User: The target is a SPOR domain-containing protein from Microbulbifer.

Target sequence: MMADDEPEWQRIMVRGSLNTPDPVLQEVQRLEELGKVKDVVILESYPLQIWFSSDFETAQKLKSLSNKYSSSR

Starting minibinder: SNLSEYELQDIIGEVILIILEELGYFDLEEGEEVYTIITASDIRAKLREVYPEVYEQNGESIHDYRVRIRRR

Co-folded model of the target and the binder:
């Protein structure tokens, strides 16, 4: 069994929700505290554009969360 | 052909991240939070350097971005 390499950090953008407090932003901040997300940059648009670095698994979870709150009518 | 709005935002975000790194915004002390504005002029200049075709097709539509950065 090959030893795992360290996860490759990828730059990801997810959009925030339209809610206040914003559950997408809250989850990004929680994961940052746990070390699963780093280099958080927030572009203050409506909804927010939340840029961060994470591994693929974390990014997919955050994308799924963001899509849950997406409101493309 | 033109980029979608989301594809353009992705590219502009990458460019903004490059600018922030060059300015040292990722060397902040732990817990420090900074608000700044990255101007359209700076974004266009960096976009021209890194993605010249995108600059040529979309450079006039670029605006200032208000940005919040927190080091953890």
């Amino acid at each position: 069994m090959m030893a795992d390499d360290e996860p490759e950090w990828q730059r990801i953008m997810v959009r925030g929700s339209l809610n206040t407090p914003d559950p997408v932003l809250q989850e990004v901040q929680r994961l940052e505290e746990l070390g699963k997300v780093k280099d958080v940059v927030i572009l203050e648009s409506y909804p927010l554009q939340i840029w961060f670095s994470s591994d693929f698994e974390t990014a997919q979870k955050l994308k799924s969360l963001s899509n849950k709150y997406s409101s493309s009518r | 052909s033109n980029l979608s709005e989301y594809e353009l935002q992705d590219i502009i975000g990458e460019v903004i991240l490059i600018i922030l790194e060059e300015l040292g915004y990722f060397d902040l002390e732990e817990g420090e939070e900074v608000y700044t504005i990255i101007t359209a002029s700076d974004i266009r200049a960096k976009l021209r350097e890194v993605y010249p075709e995108v600059y040529e097709q979309n450079g006039e539509s670029i605006h200032d971005y208000r940005v919040r950065i927190r080091r953890r």

Reply: All structures and binding effects here come from computation rather than experiment.

User: What happens when the binder changes V to M at position 67 and R to H at position 72?

Reply: The pair is predicted to weaken binding, so the starting design remains the current lead. V67, on the binder's second strand, rests against target L43, and the terminal R72 against target E32. The variant has no reliable placement, leaving the cause open.

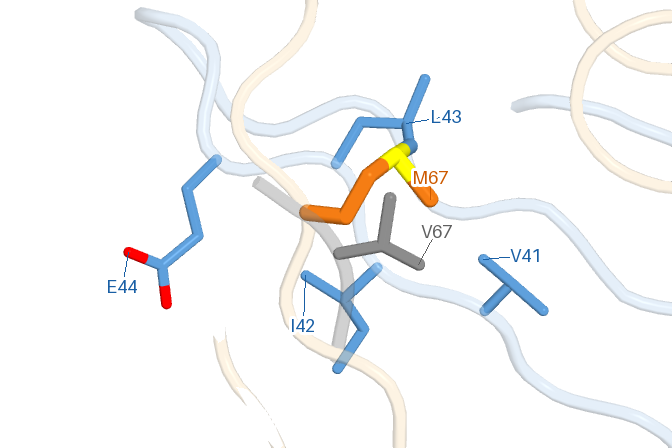
V to M at position 67, with the old side chain gray, the new one orange, and target V41, I42, L43 and E44 blue. Throughout, dashed lines are the polar contacts of just the one model drawn; the text goes by what most predictions agree on, which may be fewer bonds.

User: What about G to Y at position 13, I to F at 16 and F to H at 26?

Reply: Predicted binding weakens greatly, with no dependable bound structure. In the binder's first helix, G13 grazes target L43 and W51, and I16 meets that same L43; loop residue F26 touches target D39 and V41. Larger helix side chains may crowd this hydrophobic surface.

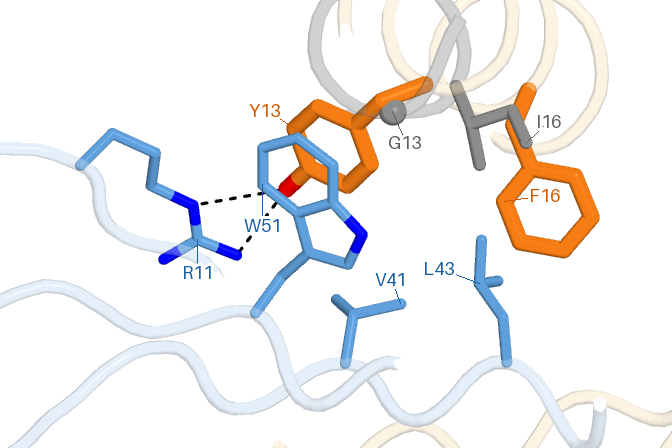
G to Y at position 13 and I to F at 16, beside target R11, V41, L43 and W51.

User: And E to P at position 14 with L to F at 20?

Reply: This round is predicted to weaken binding. The two helix positions keep their respective target partners, W51 and V41, and binder R68 gains a salt bridge to target E44. The contacts don't explain the loss, though proline may distort the helix.

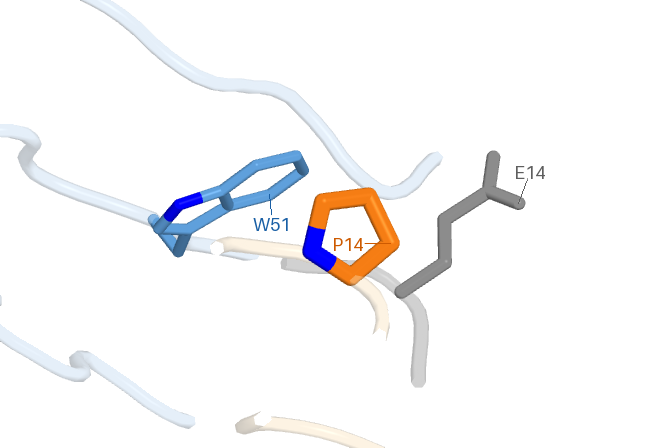
E to P at position 14, beside target W51.

User: How do G to Y at position 13, L to Q at 17 and R to W at 68 fare?

Reply: They are expected to weaken binding, and their placement is uncertain. Binder L17 normally lies against target R11, V41 and W51, a largely hydrophobic patch that may suit glutamine poorly. Binder R68, whose backbone pairs with target I42, and G13 also change, so blame cannot be assigned.

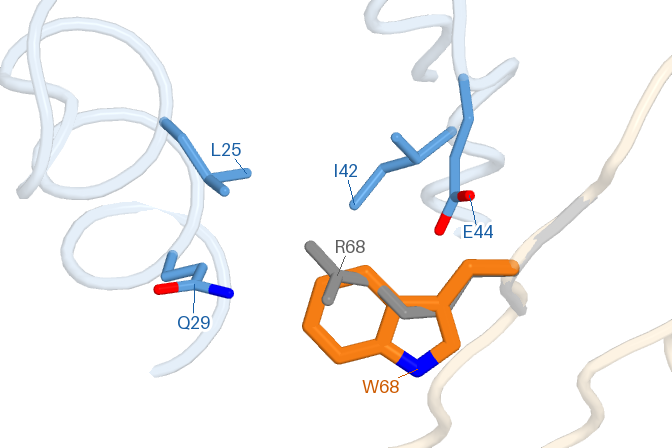
R to W at position 68, near target L25, Q29, I42 and E44.

User: What follows from G to K at position 13 and R to L at 68?

Reply: Modelled binding weakens sharply, and no trustworthy complex emerges. Lysine, like tyrosine, may need more room than target L43 and W51 allow, although replacing binder R68 beside target I42 could also contribute.

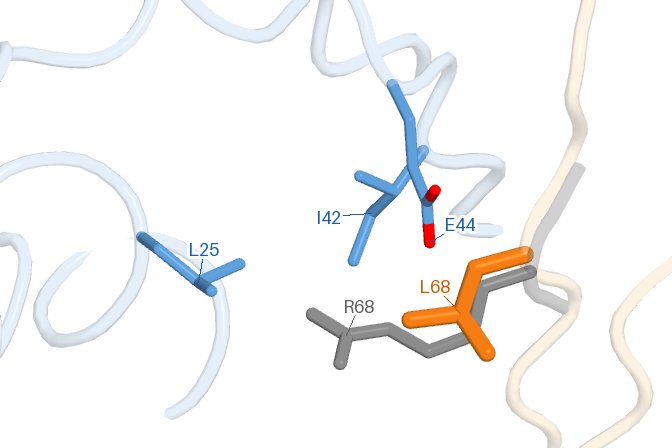
R to L at position 68, near target L25, I42 and E44.

User: What about E to N at position 22 and Y to F at 65?

Reply: Predicted binding is essentially unchanged, so the starting design still leads. Helix position 22 has no lasting target contact either way. On the second strand, Y65 rests on target L43, while phenylalanine only brushes target L43 and S45, suggesting the hydroxyl adds little.

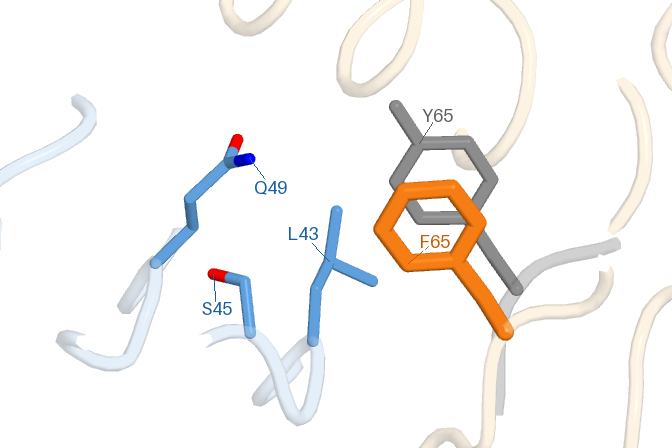
Y to F at position 65, beside target L43, S45 and Q49.

User: And S to T at position 4 with Y to W at 65?

Reply: These substitutions are predicted to strengthen binding, and both enter the current lead. W65 reaches target S45 and Q49 as well as L43. Binder Q9 trades its hydrogen bond to target R15 for a backbone hydrogen bond with target Q49, and binder L17 gains target L43. The broader ring is the likelier cause, since loop position 4 makes no steady contact, but it isn't tested alone.

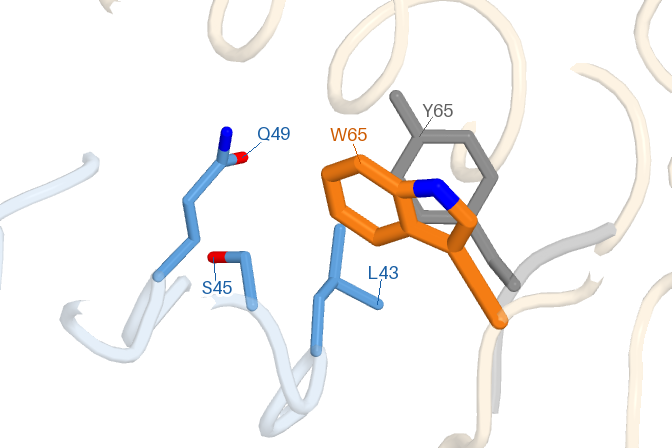
Y to W at position 65, beside target L43, S45 and Q49.

User: How about G to S at position 13, I to L at 69 and R to K at 70?

Reply: Binding is predicted to weaken severely, with no reliable arrangement. In the current lead, I69 touches target V41, while R70 forms a salt bridge with target E32 and pairs backbones with target V40. Even conservative strand substitutions may upset that fit, or serine may already be too large at 13.

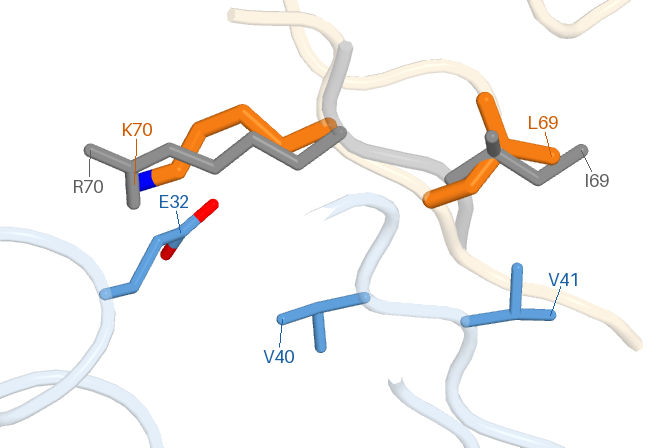
R to K at position 70 and I to L at 69, near target E32, V40 and V41.

User: What do G to L at position 13 and R to Y at 66 do?

Reply: They greatly weaken predicted binding and leave the complex unresolved. Binder R66 normally lies against target E44 and pairs with its backbone. Every variant replacing G13 loses ground, hinting at tight space, though each carries other substitutions.

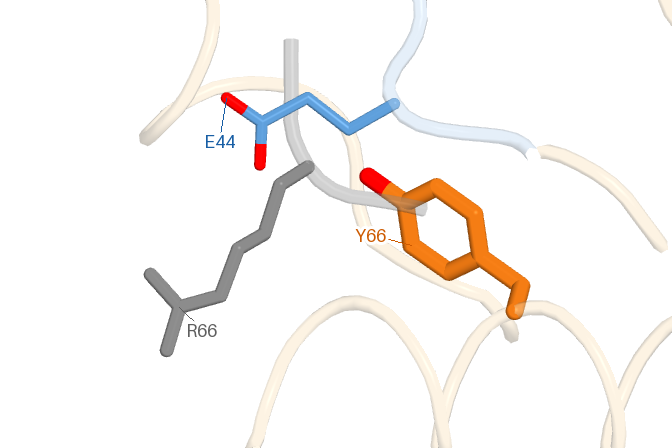
R to Y at position 66 near target E44, with the variant overlaid on the earlier design's pose.

User: And D to S at position 10 with L to Y at 17?

Reply: Binding is expected to weaken. The helix's D10 salt bridge to target R15 becomes a hydrogen bond from serine. Y17 keeps target R11 and gains V41 but loses L43 and W51. Lost charge pairing and poorer hydrophobic fit are both plausible causes.

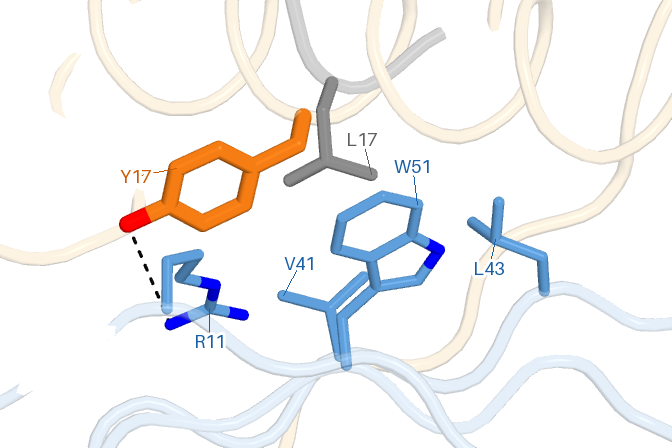
L to Y at position 17, among target R11, V41, L43 and W51.

User: What about L to M at position 17 and H to R at 63?

Reply: This round is predicted to strengthen binding, and both substitutions are kept. Where L17 meets target R11, L43 and W51, M17 meets V41 and W51; binder R70 also settles against target V40. Loop position 63 has no persistent contact, so flexible methionine may simply fit the patch better.

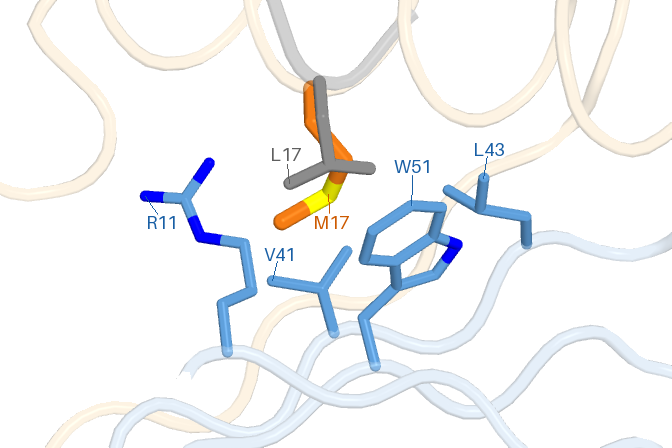
L to M at position 17, among target R11, V41, L43 and W51.

User: How do Y to L at position 6, E to D at 22 and R to Q at 72 fare?

Reply: Together they strengthen modelled binding, and all three join the current lead. Helix position 6 still touches target R15, position 22 remains without a steady partner, and position 72 shifts from grazing target D39 to grazing E32. These small differences don't explain the gain.

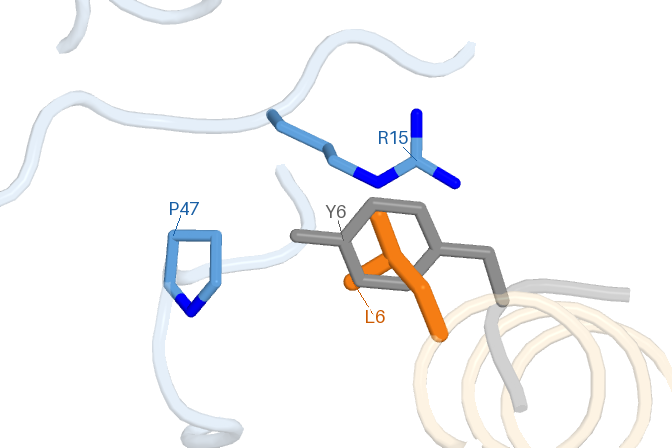
Y to L at position 6, near target R15 and P47.

User: And L to D at position 6, M to L at 17 and W to Y at 65?

Reply: Predicted binding weakens greatly. D6 leaves target R15, L17 exchanges target W51 for R11, and Y65 loses target S45. Binder D10 loses its salt bridge, Q9 its hydrogen bond and I69 its contact with target V41. New contacts from binder D10 to target W51 and binder L20 to target V41 apparently cannot compensate.

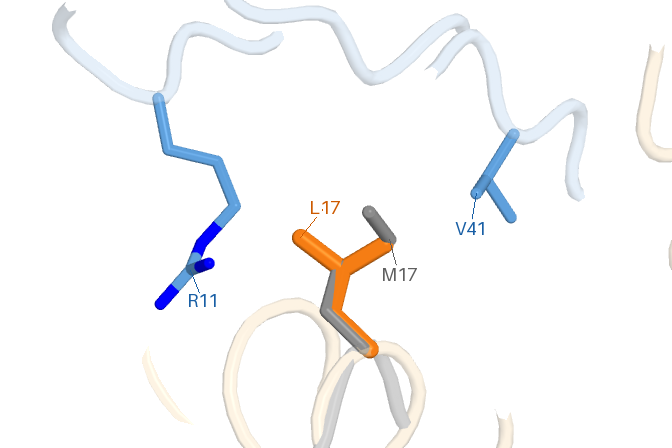
M to L at position 17 near target R11 and V41, with the old binder overlaid on the new pose.

User: What happens with I to V at position 16 and V to R at 67?

Reply: The pair is predicted to weaken binding drastically, with no credible placement. Both original residues rest on target L43, so shortening one and charging the other probably spoils its hydrophobic surroundings.

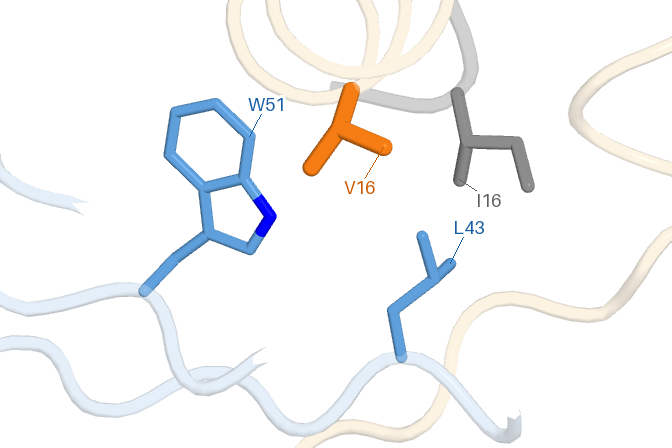
I to V at position 16, beside target L43 and W51.

User: What about Q to L at position 9, D to S at 10 and M to Y at 17?

Reply: Computed binding weakens steeply, and the new contacts are uncertain. The original helix residues engage target Q49, R15 and the V41 and W51 patch, respectively. Serine cannot keep the salt bridge, and tyrosine may again fit poorly.

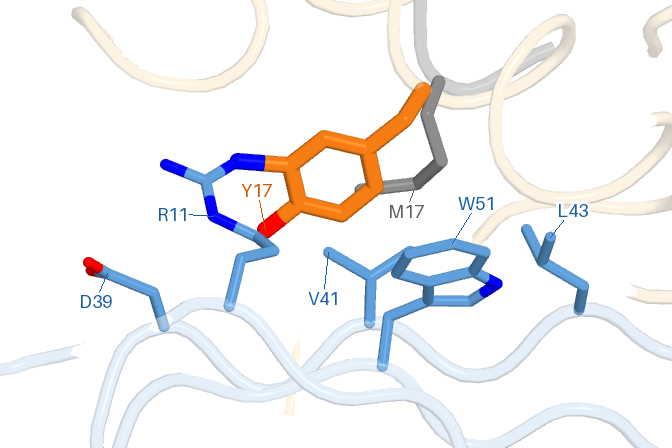
M to Y at position 17, among target R11, D39, V41, L43 and W51.

User: And M to L at position 17, E to D at 30 and W to Y at 65?

Reply: These are predicted to weaken binding greatly. L17 retains target V41 and W51, loop position 30 has no steady contact, and Y65 only skims target L43 and S45. Binder L6 gains a backbone hydrogen bond to target R15, and binder L20 reaches target V41. The smaller ring may matter, but the contacts don't fully explain so large a loss.

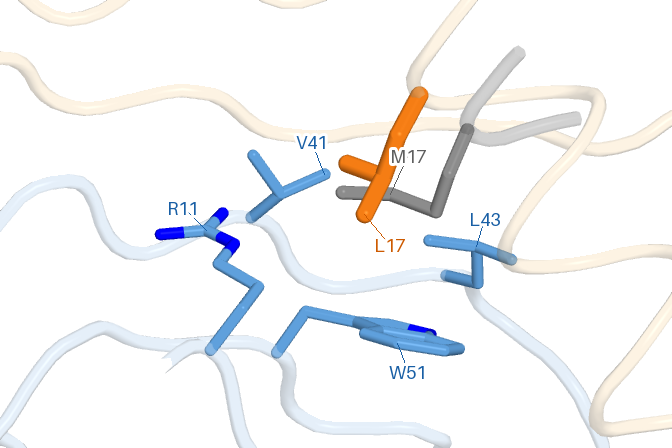
M to L at position 17, among target R11, V41, L43 and W51.

User: Which design is best overall?

Reply: The current lead, which is predicted to bind far more strongly than the start. It carries T4, L6, M17, D22, R63, W65 and Q72.

Final sequence: SNLTELELQDIIGEVIMIILEDLGYFDLEEGEEVYTIITASDIRAKLREVYPEVYEQNGESIRDWRVRIRRQ

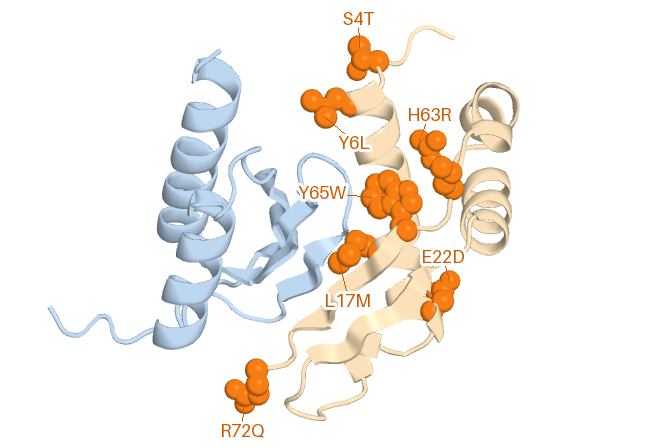
The final complex, with the target pale blue, the binder pale orange and side chains differing from the start as orange spheres.

User: What does this target want from a binder?

Reply: The predictions favor a strand whose R66, R68 and R70 pair backbones with target E44, I42 and V40. Hydrophobic side chains cover the adjoining surface: binder I16, V67 and a broad W65 on target L43, and binder F26, I69 and a flexible M17 on target V41, with the methionine also reaching target W51.

Around them, acidic binder D10 pairs with target R15, and basic binder R68, R70 and R71 with target E44, E32 and D39. Binder L6 rests on target R15, and binder Q9 hydrogen-bonds to target Q49.

The predictions disfavor replacing binder G13, putting proline in the helix, placing tyrosine or glutamine at 17, charging position 67 or neutralizing D10. Because substitutions always come in groups, each of these preferences remains an inference.